Tuning a nanobody against a bacterial recombinase

Target, a bacterial recombinase or one domain of it: MPARANRRVKFTAEADDDIASAYYWYEEREIGLGEEFLRAIAARISLILRHPEMFPVALDNVRRAILRRFPYEIFYEVVENDLIVHAVFACSQDPERWKRPLRTP

Starting nanobody: QWQLVESGGGLVQAGGSLRLSCTASGFDVDGFFMGWYRQTAGNEREWVALIFRSGITLYADSVKGRFTISRDNAKNTVYLQMNSLKPEDTAVYYCTADPLDEIDEGDYYWGQGTPVTVSS

The site combines the target's R8 to F11 strand with helices carrying D16, I19, L38, I41 and I45. The nanobody's framework residue Y37 hydrogen-bonds to the strand's backbone, while its W47 and CDR2 residues F52, I56 and L58 cover a largely hydrophobic patch. CDR3 lies near target R8, K10 and A13.

Numbering is sequential along each chain, not by an antibody scheme, and substitutions are always in the binder. All structures and binding outcomes here are computed predictions, not measurements.

1. With I56->M/L100->D, the binder likely ranks below its parent sequence, the starting design. I56 rests against target A20, Y23 and L38, and L100 against target A13 and D16, but the mutant cannot be placed reliably. An aspartate near target D16 may be repelled, though either substitution could be responsible.

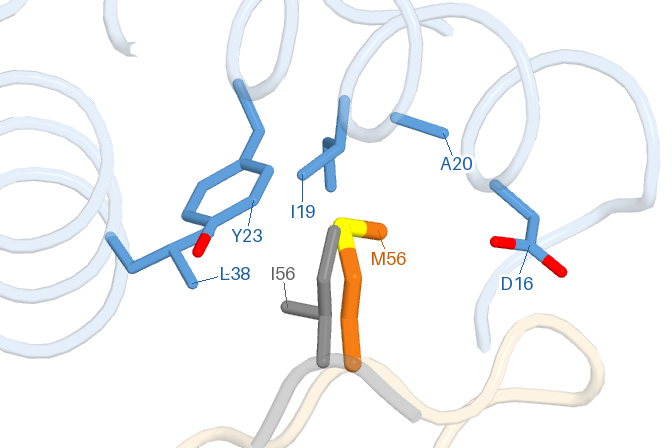
I56->M beside target D16, I19, A20, Y23 and L38, with the old side chain gray, the new one orange and target residues blue. Dashes in these pictures mark polar contacts in a single prediction; the text follows the consensus of the predictions, so the two can differ.

2. The predicted verdict on F33->Q is greatly improved binding. In CDR1, phenylalanine simply leans on target F11, whereas glutamine keeps that contact and hydrogen-bonds to the same residue's backbone. The gain plausibly comes from giving an exposed strand edge a polar partner. The backbone of binder P99 also picks up a bond to target K10. This mutant becomes the parent sequence.

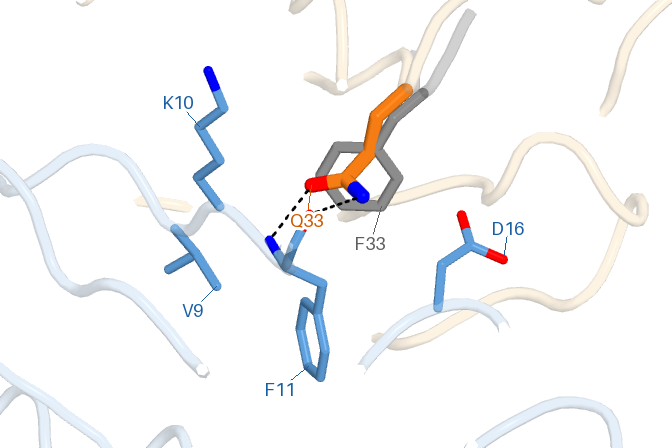
F33->Q with target V9, K10, F11 and D16.

3. Incorporating F52->T is expected to reduce affinity. The CDR2 phenylalanine spans target F11, D16 and I19, while threonine reaches only F11. The binder shifts and trades hydrogen bonds, gaining them at Q33 and S54 and losing one at Y37. The new bonds apparently cannot repay the lost packing.

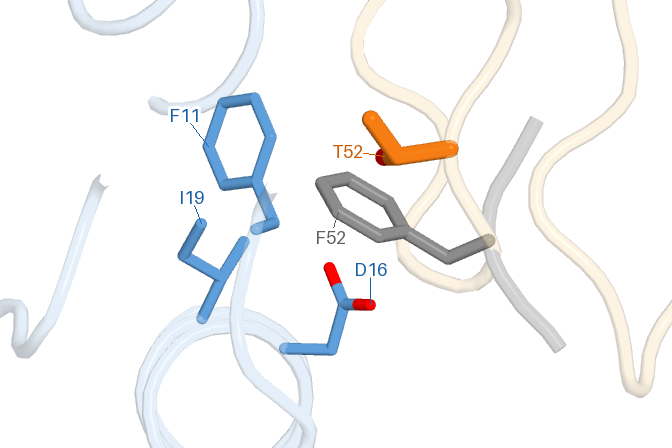
F52->T with target F11, D16 and I19.

4. When L58->Y is introduced into the parent sequence, modelled binding declines sharply. Leucine nestles among target F11, L38 and I41, and the mutant has no dependable bound structure. A long, rigid ring with a polar tip probably fits poorly into this hydrophobic cluster.

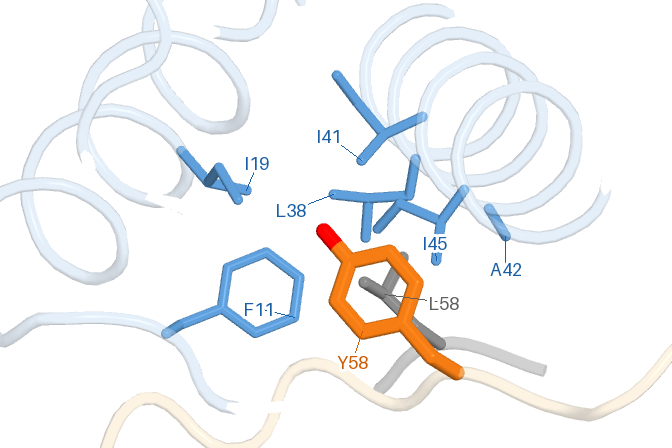
L58->Y among target F11, L38, I41 and I45.

5. With F52->K/I56->Y, the binder likely ranks far below the parent sequence. The two original CDR2 residues together cover target F11, D16, I19, A20, Y23 and L38, and no convincing complex emerges without them. Burying a charge at 52 or adding bulk at 56 could each do harm.

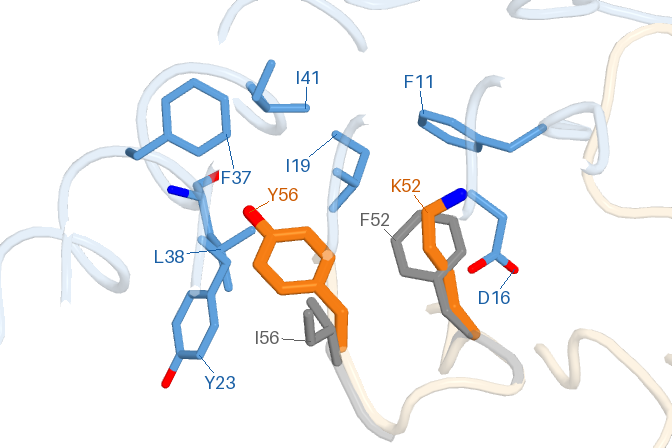
F52->K/I56->Y laid onto the parent's pose, near target F11, D16, I19, Y23 and L38.

6. For E105->S/Y108->T, the computed verdict is improved binding. In CDR3, threonine keeps tyrosine's contact with target R8 and adds a hydrogen bond to it, while neither residue at 105 makes a lasting contact. Binder W110 also settles against target R8, although binder D98 loses its salt bridge there. The credit cannot be divided, and both substitutions join the parent sequence.

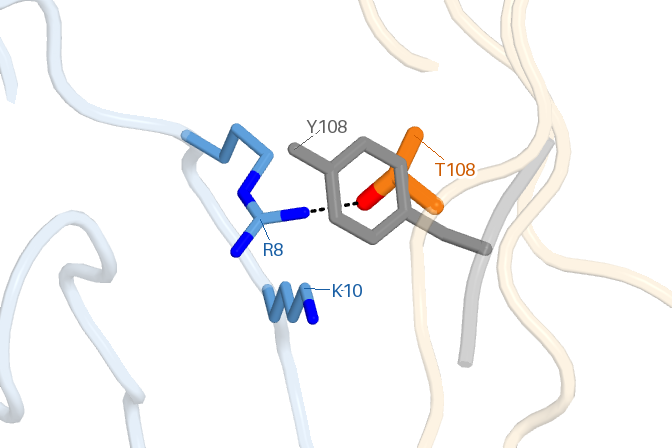
Y108->T with target R8 and K10.

7. Incorporating T108->D is predicted to leave affinity about the same. Aspartate replaces the hydrogen bond to target R8 with salt bridges to both R8 and K10, but it also approaches target D82. Repulsion and the cost of shedding water may cancel the attraction. T108 stays.

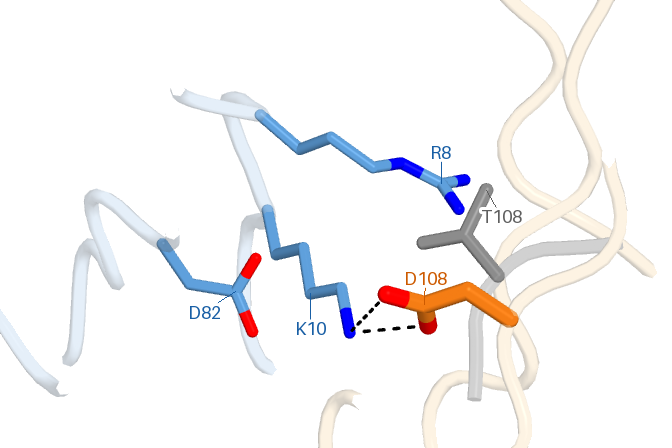
T108->D with target R8, K10 and D82.

8. When L58->W enters the parent sequence, predicted binding falls steeply. Tryptophan still touches target F11, but exchanges target L38 and I41 for V9, A42 and I45. Meanwhile, binder W47 loses its hold on target V9 and I45, which suggests that the two large rings compete for one surface.

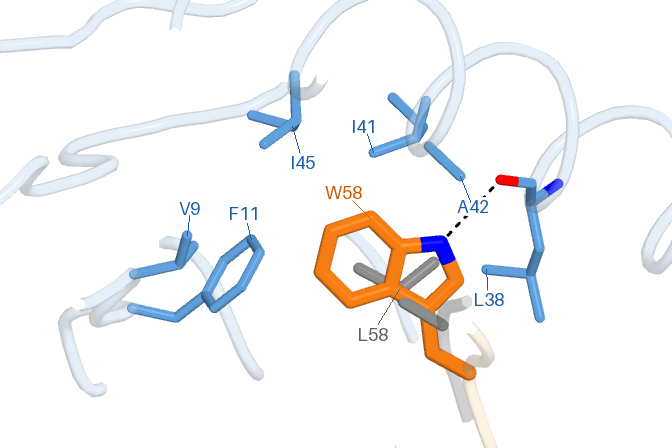
L58->W among target V9, F11, L38, I41, A42 and I45.

9. With L58->N, the binder likely ranks far below its parent. The mutant yields no trustworthy pose to compare with leucine's packing against target F11, L38 and I41. Asparagine is close to leucine in size, so polarity is the probable problem: these side chains offer an amide no hydrogen bonds.

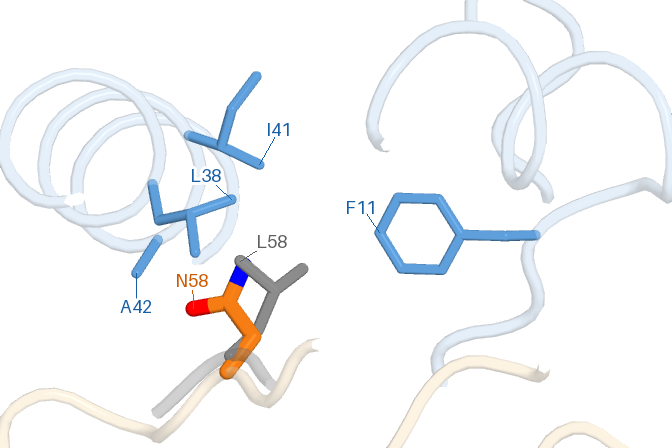
L58->N with target F11, L38, I41 and A42.

10. The predicted verdict on G106->R is essentially unchanged binding. The backbone of this CDR3 glycine hydrogen-bonds to target K10, which arginine only grazes. That bond seems to be worth little, perhaps because water can replace it. The parent keeps G106.

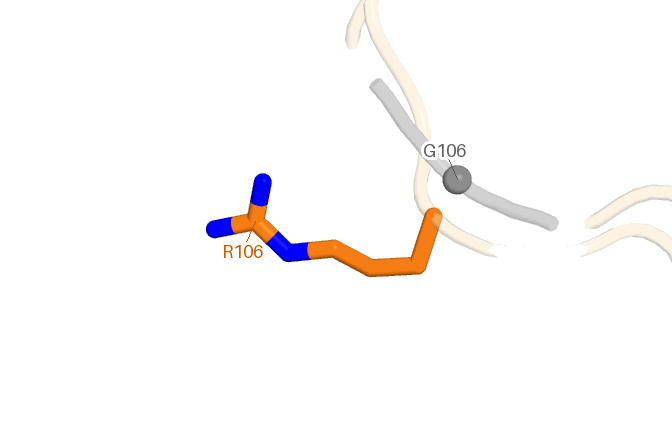
G106->R, with no target residue near enough to be drawn.

11. Incorporating L100->R is not expected to alter affinity appreciably. In this parent, the CDR3 leucine only brushes target F11, A13 and D16, so there may be little to lose. Arginine finds no stable partner, even with acidic target D16 nearby. New contacts at binder E44, L50 and S54 bring no clear benefit, and the substitution is not kept.

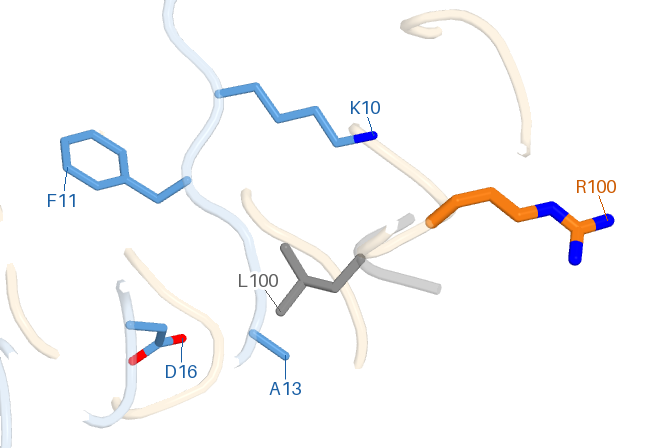
L100->R with target K10, F11, A13 and D16.

12. When L58->Y/I103->P is introduced, computed binding drops sharply, and the mutant's placement is uncertain. L58 sits against target F11, L38 and I41, whereas I103 in CDR3 has no persistent contact in this parent. The tyrosine was already very damaging alone in mutant 4, so this says little about proline.

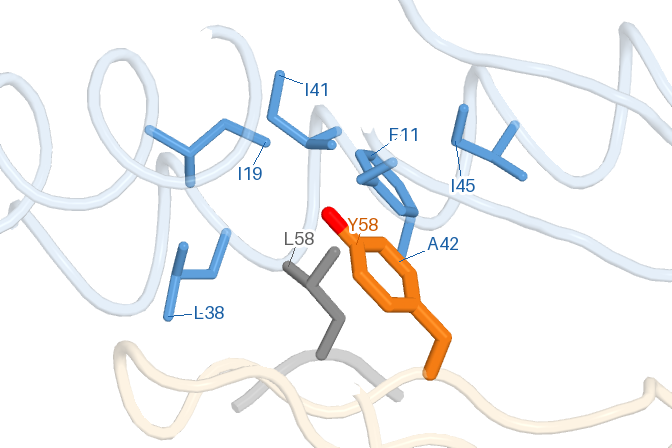
L58->Y beside target F11, L38, I41 and I45.

13. With F52->W/R53->Y, the binder likely ranks far below the parent sequence. F52 lies against target F11, D16 and I19, while its CDR2 neighbor R53 skims target A13, D16 and D17. No reliable complex is found. Tryptophan may be too large, though removing a positive charge near two aspartates could also matter.

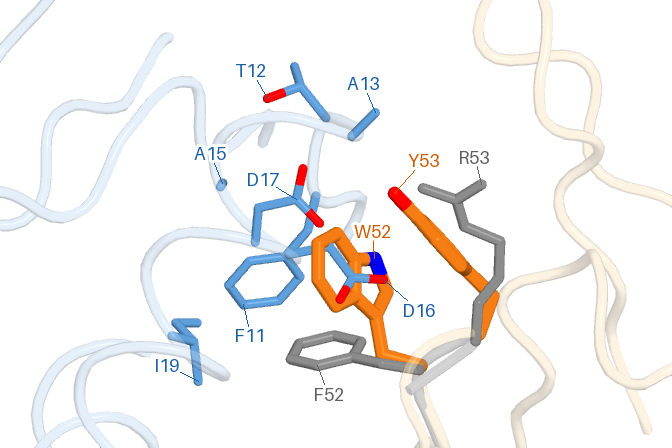
F52->W/R53->Y laid onto the parent's pose, near target F11, A13, D16, D17 and I19.

14. The modelled verdict on F52->Y is greatly reduced binding. Tyrosine meets the same target residues as phenylalanine, F11, D16 and I19. Elsewhere, binder T108 loses its hydrogen bond to target R8 while other contacts appear. These changes do not explain so large a drop, though a poorly accommodated hydroxyl might.

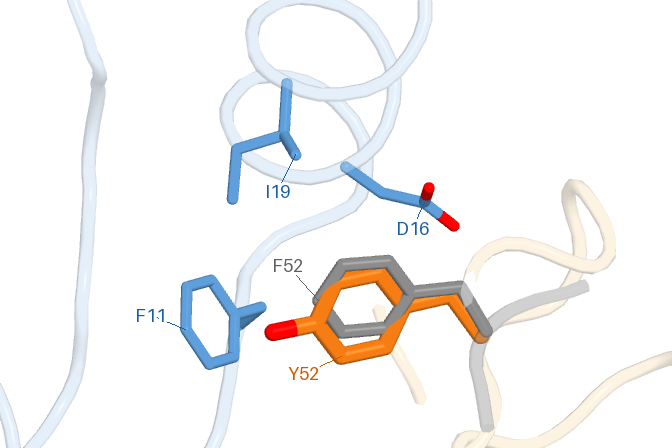
F52->Y with target F11, D16 and I19.

15. Incorporating G106->N is predicted to make little difference to affinity. Glycine's backbone bond to target K10 gives way to glancing contacts with target R8 and D82. As with arginine, the position looks tolerant but unrewarding, and glycine remains.

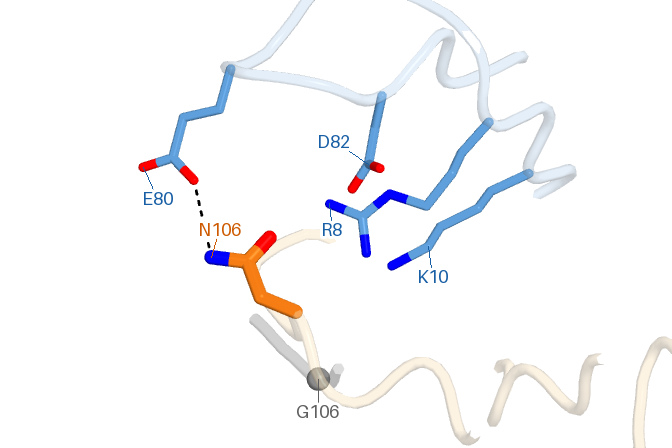
G106->N with target R8, K10, E80 and D82.

16. When L100->Q is introduced into the parent sequence, predicted binding improves. Where leucine makes only light contact, glutamine packs against target A13 and D16, hydrogen-bonds to the backbone of target F11, and forms a main-chain bond with A13. Binder Q33 adds a bond to the backbone of target V9, although T108 loses its bond to target R8. Satisfying the target's backbone again seems to pay, and Q100 is carried forward.

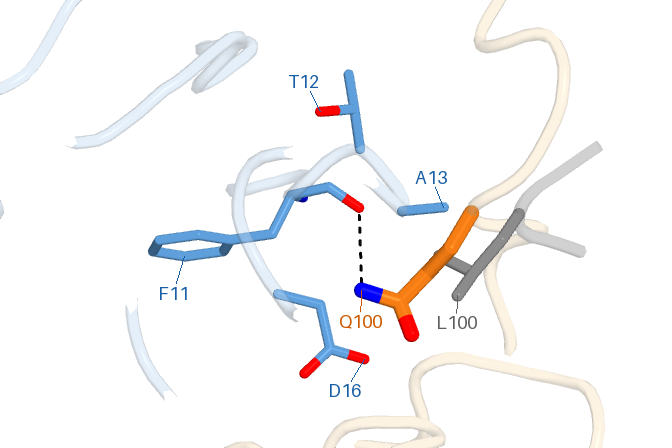
L100->Q with target F11, T12, A13 and D16.

17. With Q33->N/Q100->S, the binder likely ranks below this new parent. Asparagine loses Q33's bonds to the backbone of target V9 and F11. Serine keeps the main-chain link to target A13, but gives up Q100's packing and its bond to target F11. Both side chains appear too short, though their separate costs are unknown.

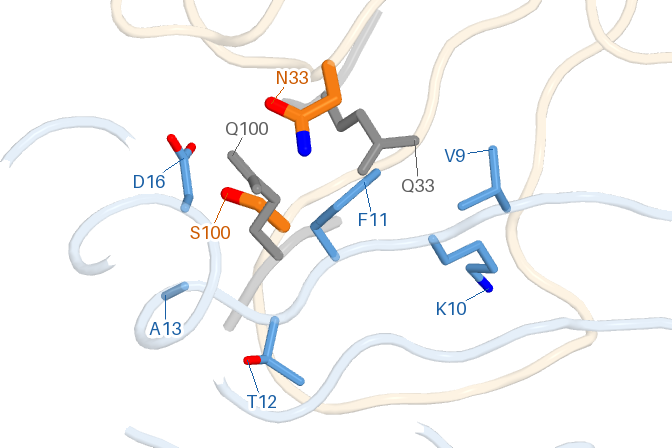
Q33->N/Q100->S with target V9, F11, A13 and D16.

18. The computed verdict on F52->E is reduced binding. Glutamate preserves the ring's contacts with target F11 and D16, but places a negative charge beside that aspartate. Binder R53 also loses its backbone bond to target D16. Repulsion and weaker hydrophobic packing are both plausible causes.

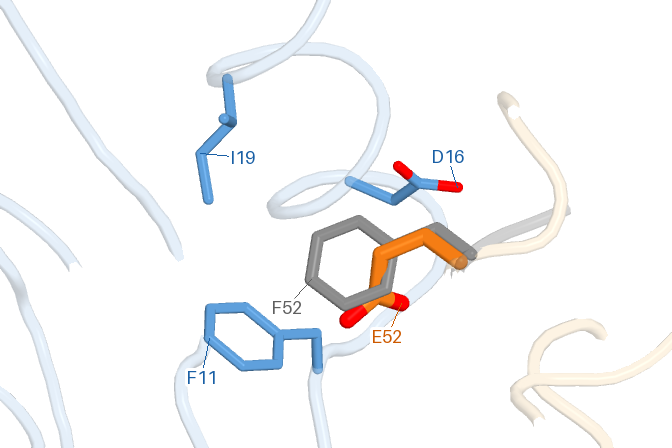
F52->E with target F11, D16 and I19.

19. Incorporating R53->N/S54->E is expected to reduce affinity greatly. In the parent, both CDR2 residues hydrogen-bond to target D16 through their backbones, and the serine side chain adds another bond. All of these disappear, leaving N53 in faint contact with target D16 and E54 close to target D17. Lost bonds and charge repulsion probably combine, but neither substitution is tested alone.

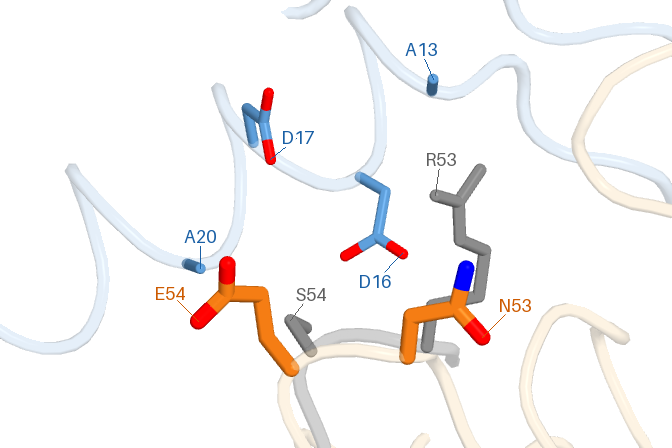
R53->N/S54->E with target A13, D16, D17 and A20.

The best design overall is mutant 16, which carries F33->Q/L100->Q/E105->S/Y108->T. It is predicted to bind far better than the starting nanobody, with a confidently modelled interface.

Final sequence: QWQLVESGGGLVQAGGSLRLSCTASGFDVDGFQMGWYRQTAGNEREWVALIFRSGITLYADSVKGRFTISRDNAKNTVYLQMNSLKPEDTAVYYCTADPQDEIDSGDTYWGQGTPVTVSS

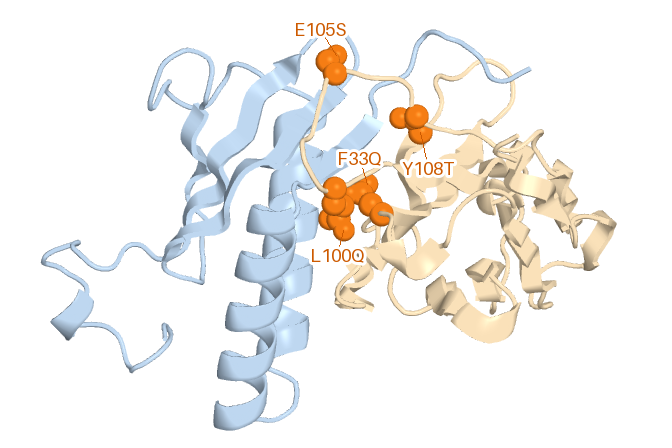
The whole final complex, with the target pale blue, the binder pale orange and side chains that differ from the start as orange spheres.

Against this target, the predictions favor a closely fitted hydrophobic core bordered by hydrogen bonds. The core calls for binder L58 against target F11, L38 and I41, and binder F52 against target F11 and D16, supported by the binder's W47, L50 and I56. Along the target's backbone from V9 to A13, they favor glutamine at binder positions 33 and 100, a neutral, polar side chain with enough reach to bond there alongside binder Y37. They also favor keeping R53 and S54 at target D16, and the small, polar pair S105 and T108, which end up beside target V79 and R8 respectively.

The changes to avoid, by these predictions, are larger or more polar residues at binder positions 52 and 58, even tyrosine for phenylalanine, along with shortening both glutamines and placing acids near target D16 and D17. Binder position 106 tolerates change, but extra charge there or at 108 brings no predicted gain, even when it forms salt bridges.